A histidine on an exposed loop is the landmark of this site, and it leads into a helix lined with small and nonpolar side chains, with charged residues on either flank. The target is a winged helix-turn-helix domain-containing protein from Actinomycetes, possibly just one domain of it, and the binder is a 67-residue helical minibinder. All structures and binding effects here are computed predictions, not experimental measurements.

Target sequence: MPTRPGQHGPGTLGSDGDQVLSVGRISIDLRAREVTVAGRETALTRKEFNLLAQLAGAPGVVFRREQIFAEVWGYSSEGASHTLEVHIASLRAKLGLPGVIETVRGIGYRLSTKAVG

Starting binder: SPEEEAELKAFAKNLSDGEFDDILEKLDMAEVVKAFEEEFGVGDDDDDDEKLEIYVYKKIYKYLEKQ

Computed backbone of the complex, before any changes:
């Protein structure tokens, strides 16, 4: 659908004012805090949802571990905690899309822009 | 037990983030998370973070013990 006067933004579901992020088969309704994967509702915890929403805000961009932890947990992750790794693994398991969340070793994580079809 | 939890935390501290991610990719995390949520419920507070972490550390320990 080409852009039309007054109603639609370019190329995305919910472009008429709703805060919906779409990345491949993942749809994230930020207002409702609801996620669908390939059209199926997917139940996530609050932390898992916040993780996904952060990565989906800039698909393909690597987010540093320290930044992700501070944004989602609200405090510094200095120390030996593996809280982020555990929650990323849980999120991956619930999404069920191999390769959709990529580890960039020594740096952090990103949401893939190419394997979602 | 508090003693087992301390030992598991110390064990996990000796793994780098990359090693931790690599082992998690080898585990059946869908089954691990399902089992955790069946036993402890789906929680959204900080106490549930620690319970999940300890649960996962134990699974990693058991996995490495068999290698």
């Amino acid at each position: 659908m080409p852009t039309r006067p007054g109603q639609h933004g370019p190329g995305t579901l919910g472009s008429d004012g709703d805060q919906v992020l779409s990345v491949g088969r993942i749809s994230i309704d930020l207002r409702a805090r609801e996620v669908t994967v390939a059209g199926r509702e997917t139940a996530l915890t609050r932390k898992e949802f916040n993780l996904l929403a952060q990565l989906a805000g800039a698909p393909g961009v690597v987010f540093r571990r320290e930044q992700i932890f501070a944004e989602v947990w609200g405090y510094s992750s200095e120390g030996a905690s593996h809280t982020l790794e555990v929650h990323i693994a849980s999120l991956r398991a619930k999404l069920g899309l191999p390769g959709v969340i990529e580890t960039v070793r020594g740096i952090g994580y990103r949401l893939s822009t190419k394997a979602v079809g | 037990s508090p003693e087992e939890e301390a030992e598991l935390k110390a064990f996990a501290k000796n793994l780098s983030d990359g090693e931790f991610d690599d082992i998690l990719e080898k585990l059946d995390m869908a089954e691990v998370v399902k089992a955790f949520e069946e036993e402890f419920g789906v929680g959204d507070d900080d106490d549930d973070d620690e319970k999940l972490e300890i649960y996962v550390y134990k699974k990693i320990y058991k996995y490495l013990e068999k290698q």

At the start, that histidine, target His82, hydrogen bonds to binder Asp17 and to the backbone of binder Ala12 and Leu15, while binder Phe20 and Tyr57 rest against it. Target Val86 is surrounded by binder Phe20, Leu52, Glu53 and Val56. Farther out, acidic binder residues pair with target Lys47, Lys94 and Arg105. Each round mutates the best design so far, the current lead, and is compared with it.

Round 1 is p.Glu53Ile, in binder helix 4, and the predicted verdict is an improved binder. The glutamate hydrogen bonds to target Thr83 and lies against both Thr83 and Val86. Isoleucine gives up the hydrogen bond but keeps the packing, and binder Tyr57 gains a hydrogen bond to the backbone of target Ser81. Probably a nonpolar side chain suits these methyl-bearing neighbours better than a carboxylate, which is costly to shield from water. Ile53 is carried forward.

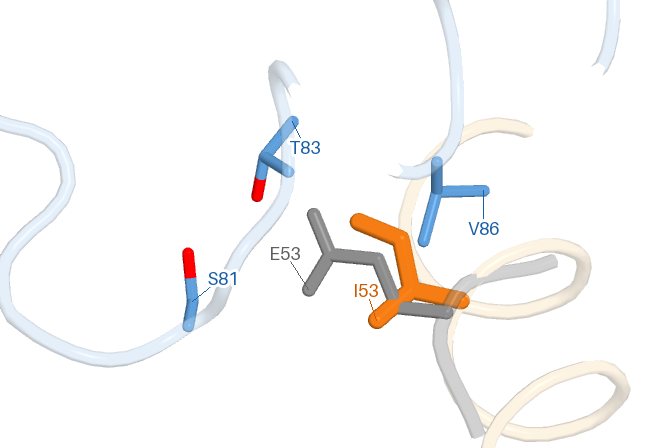
Binder p.Glu53Ile beside target Ser81, Thr83 and Val86, with the old side chain gray, the new one orange and target residues blue. These views use one predicted model apiece and draw its polar contacts as dashes; the discussion ignores those that don't recur across predictions.

Round 2 combines p.Lys13Gln, p.Ser16Gln and p.Glu37Trp, and the computed effect on binding is strongly unfavorable. Binder position 13 loses its contact with target Ala80, while the new loop residue Gln16 settles against target Arg65 and Glu85. In binder helix 3, Glu37 gives up its salt bridge with target Lys94, and the tryptophan only grazes target Thr45. The lost charge pair is a plausible cost, but the three mutations cannot be separated, and none is kept.

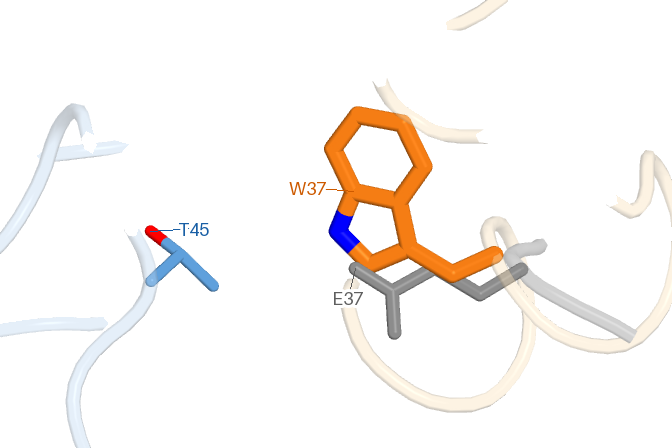
Binder p.Glu37Trp near target Thr45, with the old binder laid onto the new pose.

Round 3 brings p.Ala12His, p.Phe20His and p.Glu37Gln, and against the current lead it likely loses on predicted binding by a wide margin. Binder position 12 keeps its hydrogen bond to target His82, as a backbone contact can. Binder Phe20, in helix 2, spans target His82, Glu85 and Val86, whereas the smaller, more polar histidine reaches only His82. Binder Gln37 finds no lasting partner. Thinner nonpolar packing and the missing salt bridge could both contribute.

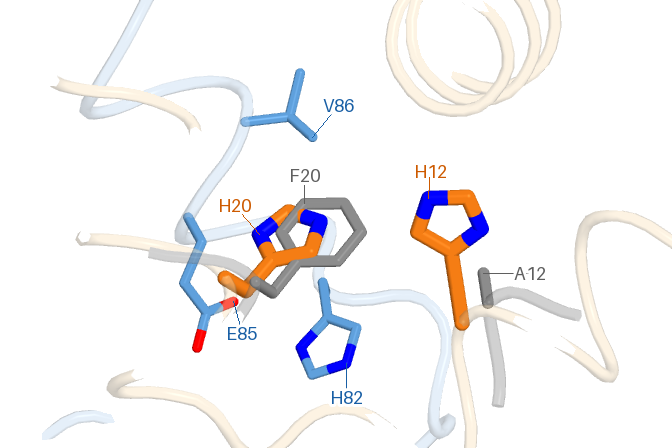
Binder p.Phe20His and p.Ala12His with target His82, Glu85 and Val86.

In round 4, the model says p.Phe20Ser, p.Leu24Lys and p.Glu37Gln greatly weaken the interface. The variant cannot be placed reliably on the target, so only the old contacts offer clues. In the current lead, binder Leu24 lies on target Glu85 and Ala89, extending the surface covered by binder Phe20. Swapping these two for a small polar residue and a charged one presumably disrupts that patch, and the acid facing target Lys94 is removed too. The round 1 design stays in front.

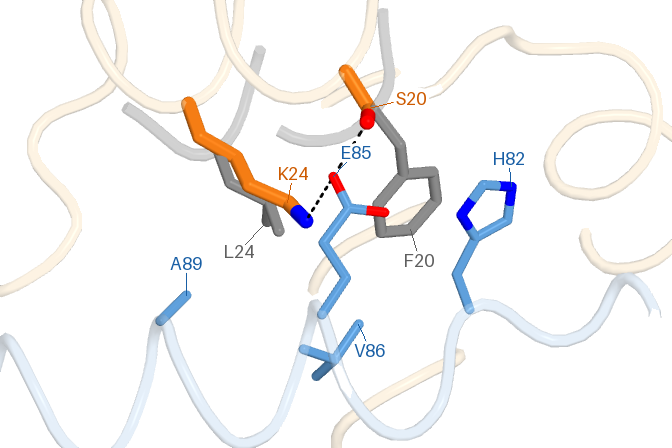
Binder p.Leu24Lys and p.Phe20Ser with target His82, Glu85, Val86 and Ala89.

Round 5 is p.Gly43Asn, and the modelled interaction keeps about the strength of the current lead. This glycine, in the loop between binder helices 3 and 4, just brushes target Thr45, and asparagine makes no persistent contact. Little seems to be at stake for either residue. A tie does not replace the current lead, so glycine stays.

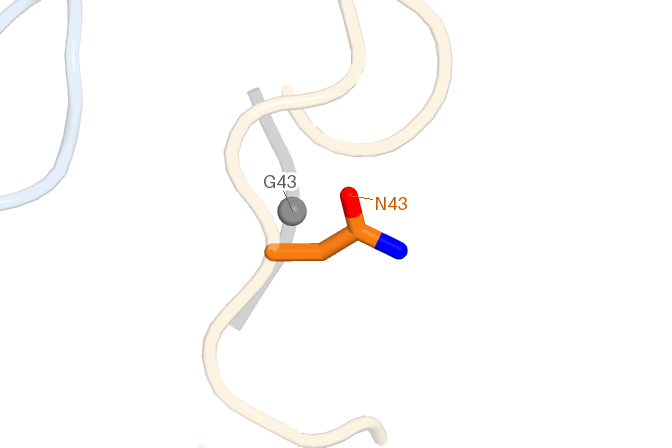
Binder p.Gly43Asn, with no target residue close enough to be drawn.

Introduced in round 6, p.Val42Phe produces essentially no net change in predicted binding. Valine, in the same binder loop, hardly reaches target Thr45, while phenylalanine lies across target Ala43, Leu44 and Thr45. The added contact brings no evident benefit, perhaps because packing at an exposed rim is worth little.

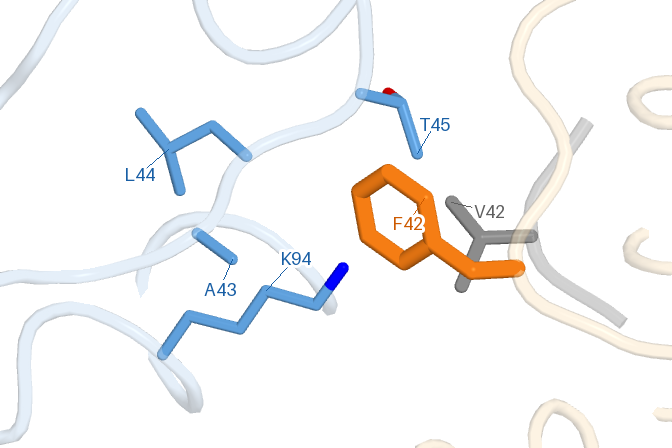
Binder p.Val42Phe with target Ala43, Leu44, Thr45 and Lys94.

Round 7 tries p.Ile53Leu, and the computed verdict is an equivalent binder. Leucine sits against target Thr83 and Val86 as isoleucine does, although binder Phe20 slips off target Glu85. Together with round 1, this suggests that nonpolar character matters more here than where the side chain branches. Ile53 remains.

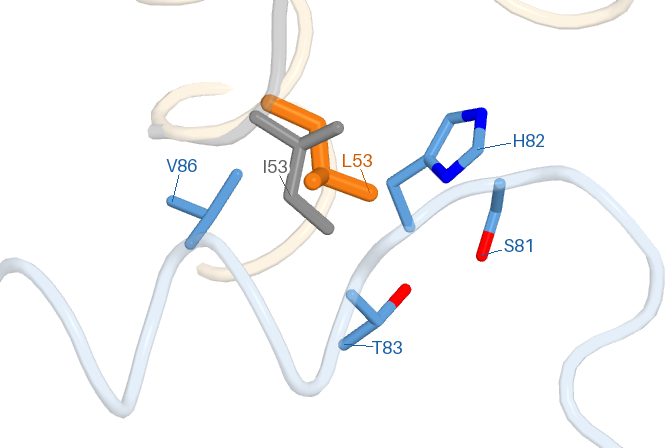
Binder p.Ile53Leu with target Ser81, His82, Thr83 and Val86.

For p.Ala30Val in round 8, the predicted effect on binding is about null. Alanine in binder helix 3 is only just within reach of target Ala93, and valine's extra methyl groups turn that into proper packing. There is evidently room for the larger residue, but filling it earns no advance, and alanine is retained.

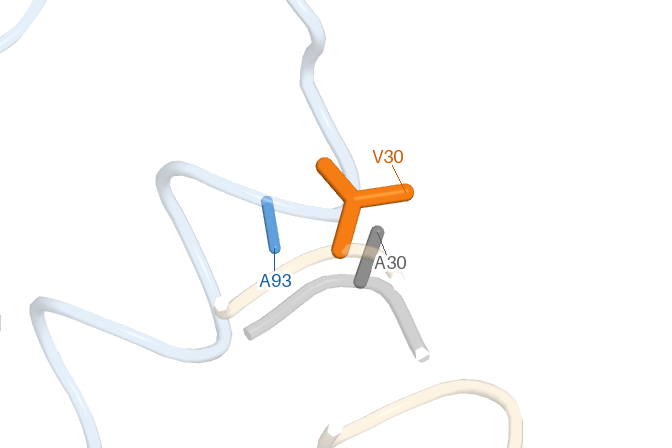
Binder p.Ala30Val facing target Ala93.

Round 9 combines p.Leu15Phe, p.Glu25Lys and p.Tyr61Phe, and against the current lead it likely wins on modelled binding. The mutated residues themselves explain little. Binder Phe15 keeps the loop's backbone hydrogen bond to target His82, and position 61 in helix 4 has no stable target contact before or after. Binder Lys25 even brings a positive charge near target Arg92, where the glutamate had no regular partner.

The notable change is at binder Asp21, a turn away from Lys25 in helix 2. It escapes the like charge of target Glu85, forms a salt bridge with target Arg92, and both hydrogen bonds to and rests on target Thr103. Meanwhile binder Phe20 loses contact with target Glu85 and Val86. The better setting for Asp21 may account for the gain, but no single mutation can take the credit. All three are carried forward with Ile53.

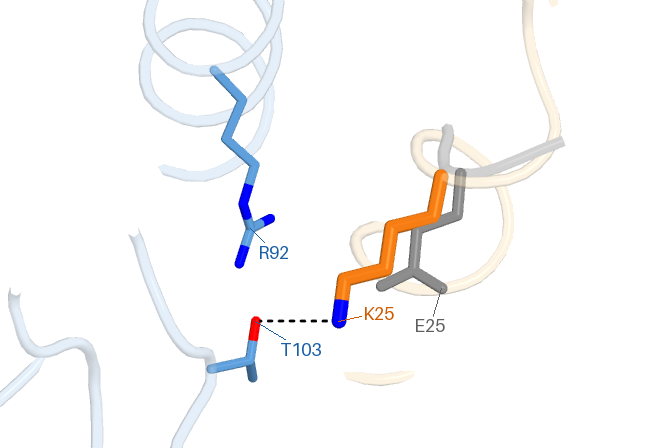
Binder p.Glu25Lys with target Arg92 and Thr103.

In round 10, the model says p.Lys13Pro weakens the interface. Both residues lie against target Ala80, so the contacts do not explain the loss. Proline lacks an amide hydrogen and restricts the backbone, so it may strain the end of binder helix 1, just where positions 12 and 15 offer their backbone to target His82. Lysine stays.

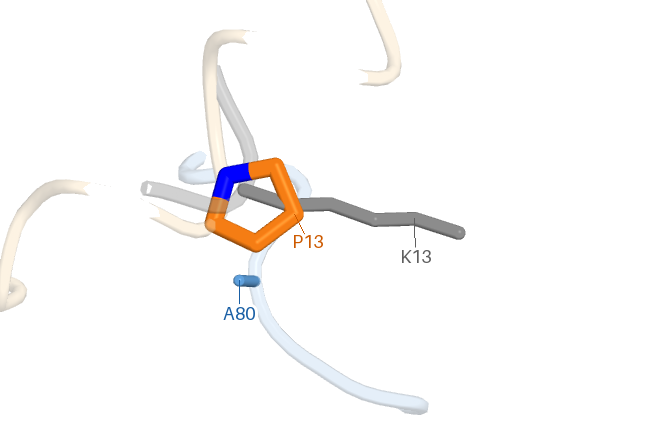
Binder p.Lys13Pro beside target Ala80.

Round 11 is p.Gly18Ser, and the interaction is expected to hold roughly the strength of the current lead. The glycine, early in binder helix 2, has no consistent target contact, and serine only skims target Arg105 and Gly106. A small side chain seems to fit without doing useful work, and it is not adopted.

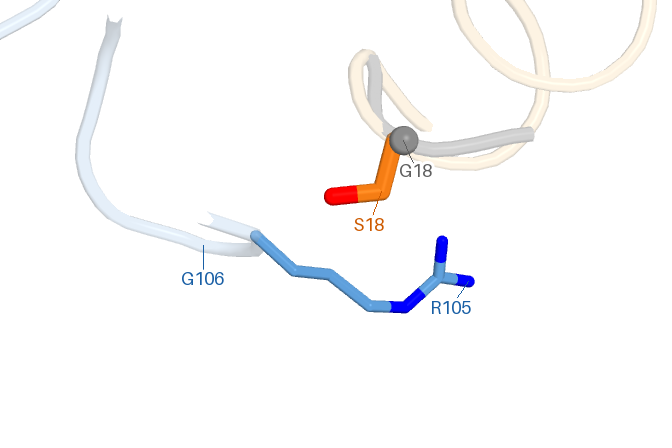
Binder p.Gly18Ser near target Arg105 and Gly106.

Put into the current lead in round 12, p.Val33Ile produces no appreciable change in computed binding. Either side chain reaches from binder helix 3 to rest on target Ser90. Both are nonpolar and beta-branched, and the extra carbon finds no new partner, which probably explains the tie.

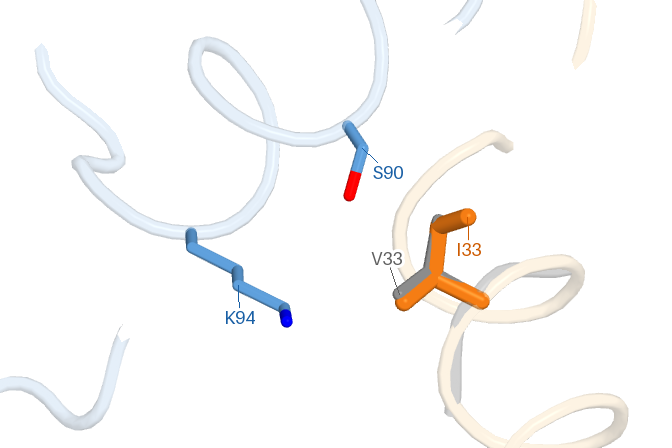
Binder p.Val33Ile with target Ser90 and Lys94.

Round 13 is p.Val42Ala, with a predicted verdict of an equivalent binder. Alanine makes the same glancing contact with target Thr45 as valine. Since neither shrinking this side chain nor enlarging it in round 6 matters much, the position appears to bear little load.

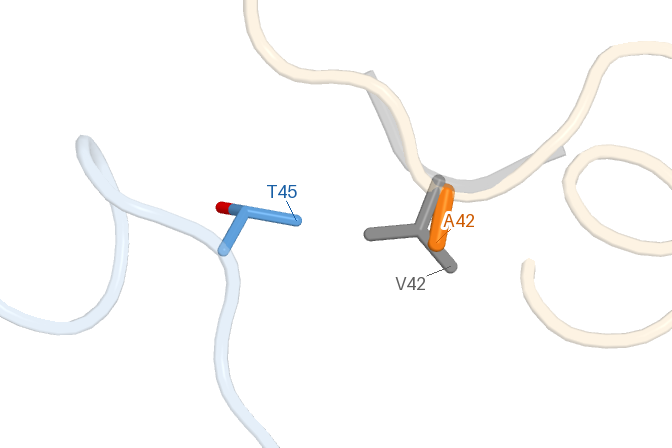
Binder p.Val42Ala near target Thr45.

Round 14 groups p.Ser16His, p.Asp46Asn and p.Leu52Thr, and the modelled effect on binding is severely unfavorable. No trustworthy bound arrangement emerges, so the new contacts are unknown. In the current lead, binder Ser16 sits at the fringe of target His82, binder Asp46 pairs with target Lys47, and binder Leu52 covers target Val86. Histidine might crowd the target loop, asparagine removes a charge, and threonine is shorter and more polar than leucine. This round alone cannot divide the blame, and all three are dropped.

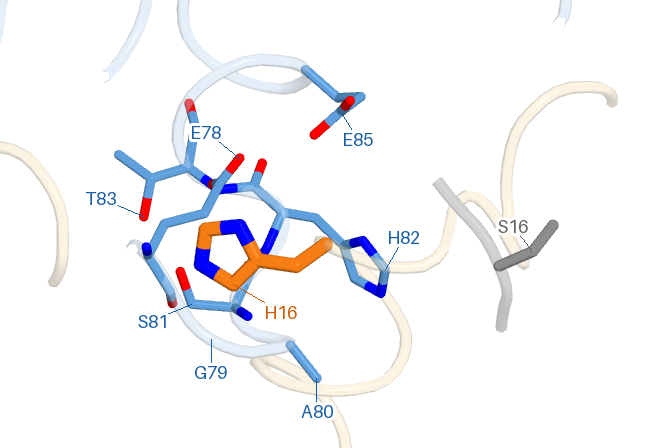
Binder p.Ser16His, with the variant laid onto the earlier design's pose, beside target Glu78 through Thr83 and Glu85.

Round 15 brings p.Leu24Met, p.Ala30Gly and p.Glu37Ile, and it likely loses to the current lead on predicted binding. Methionine keeps leucine's contacts with target Glu85, Val86 and Ala89, and glycine stays marginally in touch with target Ala93. Isoleucine merely grazes target Lys94, with the salt bridge gone.

Elsewhere, binder Phe20, Val33 and Ile53 gain packing against target Val86, Ala93 and His87 respectively, and binder Lys25 is no longer close to target Arg92. However, binder Asp21 loses its hydrogen bond to target Tyr109 and its packing against target Thr103. The lost polar interactions, perhaps along with glycine's tendency to loosen a helix, may outweigh those gains.

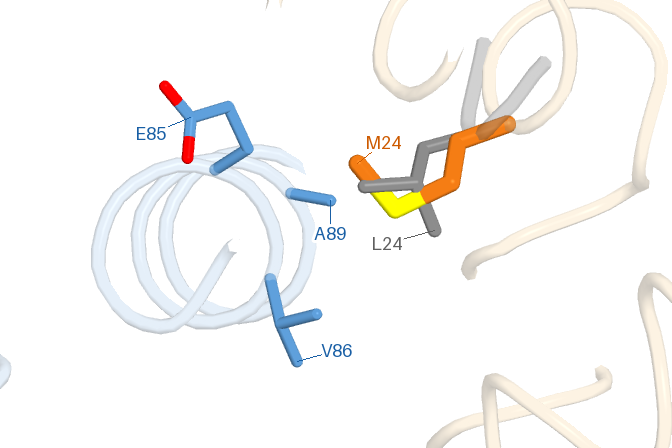
Binder p.Leu24Met with target Glu85, Val86 and Ala89.

In round 16, the model says p.Asp46Tyr leaves the interface about as strong as before. The aspartate at the start of binder helix 4 forms a salt bridge with target Lys47, while tyrosine holds no steady contact. That bridge looks dispensable, possibly because binder Asp49 also pairs with the same lysine. This shifts suspicion for round 14 toward positions 16 and 52, without settling it. Asp46 stays.

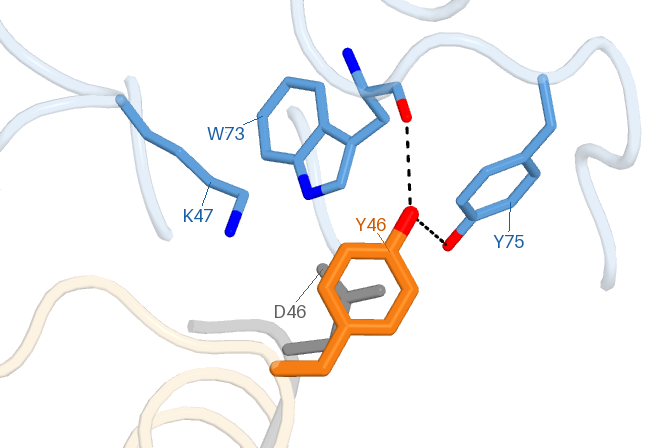
Binder p.Asp46Tyr with target Lys47, Trp73 and Tyr75.

Round 17 is p.Val42Thr, and the computed interaction stays about level with the current lead. Threonine trades one of valine's methyl groups for a hydroxyl and still only brushes target Thr45. This loop position seems as indifferent to modest polarity as it is to size.

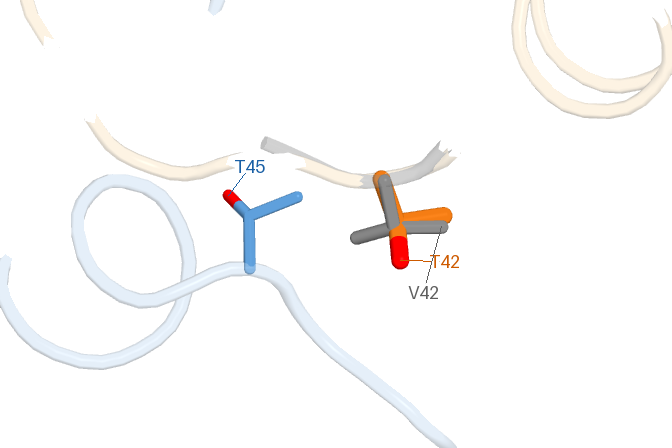
Binder p.Val42Thr near target Thr45.

Introduced in round 18, p.Asp21Glu produces no real net change in predicted binding. Glutamate preserves the salt bridge with target Arg92 and the hydrogen bonds to target Thr103 and Tyr109, and adds packing against that tyrosine. Binder Phe20 regains target Val86 as binder Leu24 loses it, and binder Asp49 loses its packing against target Lys47. Either acid apparently gets its carboxylate to the same partners, and aspartate is retained.

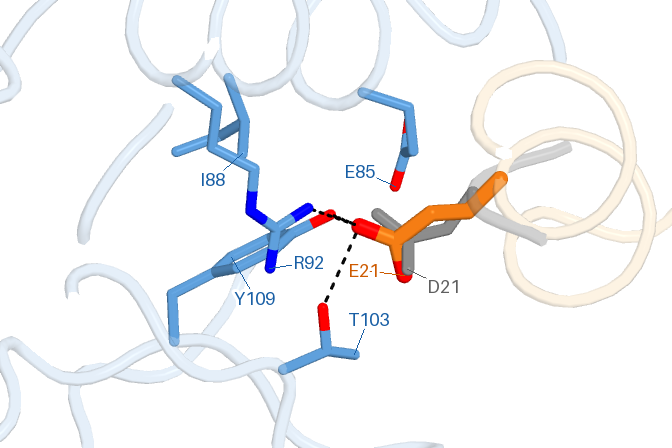
Binder p.Asp21Glu with target Glu85, Ile88, Arg92, Thr103 and Tyr109.

The best design overall is the one from round 9, which carries p.Leu15Phe, p.Glu25Lys, p.Glu53Ile and p.Tyr61Phe. It is predicted to bind better than the starting design, and its interface is modelled with confidence.

Final binder: SPEEEAELKAFAKNFSDGEFDDILKKLDMAEVVKAFEEEFGVGDDDDDDEKLIIYVYKKIFKYLEKQ

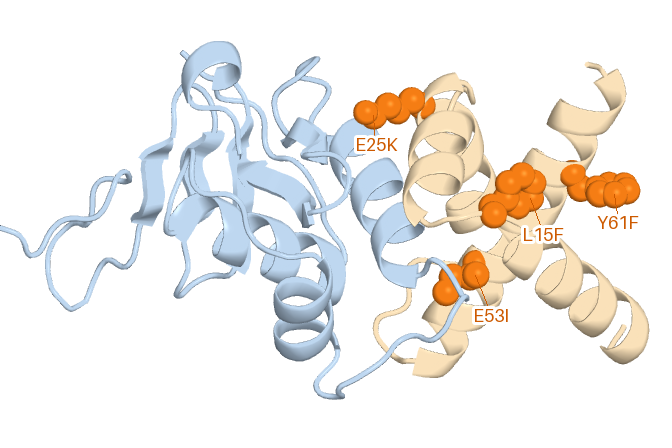
The whole final complex, with the target pale blue, the binder pale orange and the side chains that differ from the start shown as orange spheres.

For this target, the predictions favor a nonpolar binder face running from target His82 along Thr83, Val86, Ala89 and Ser90. Binder Phe20, Leu24, Met29, Val33, Leu52, Ile53 and Val56 supply it. The cleanest evidence is at position 53, where isoleucine outperforms glutamate and leucine does about as well as isoleucine. Target His82 is also held by binder Asp17 and the backbone at positions 12 and 15, while binder Tyr57 hydrogen bonds to the backbone of neighbouring target Ser81.

Around that face, the favored design uses acids. Aspartate or glutamate at binder position 21 meets target Arg92, Thr103 and Tyr109. Binder Asp17 pairs with target Arg65, binder Asp22 with target Arg105, and binder Asp49 with target Lys47, Trp73 and His87, while binder Asp44 hydrogen bonds to target Arg46, though none of these four is tested by mutation. Binder Glu37, opposite target Lys94, looks worth keeping despite the nearby target Glu48, since every variant replacing it fares worse, albeit always alongside other mutations.

The single swaps tried at binder positions 18, 30, 33, 42, 43 and 46 make little predicted difference, even when they add contact. What the predictions argue against is proline at position 13 and, on the less direct evidence of combined mutations, losing the acid at 37 or putting polar or charged side chains at 20, 24 and 52.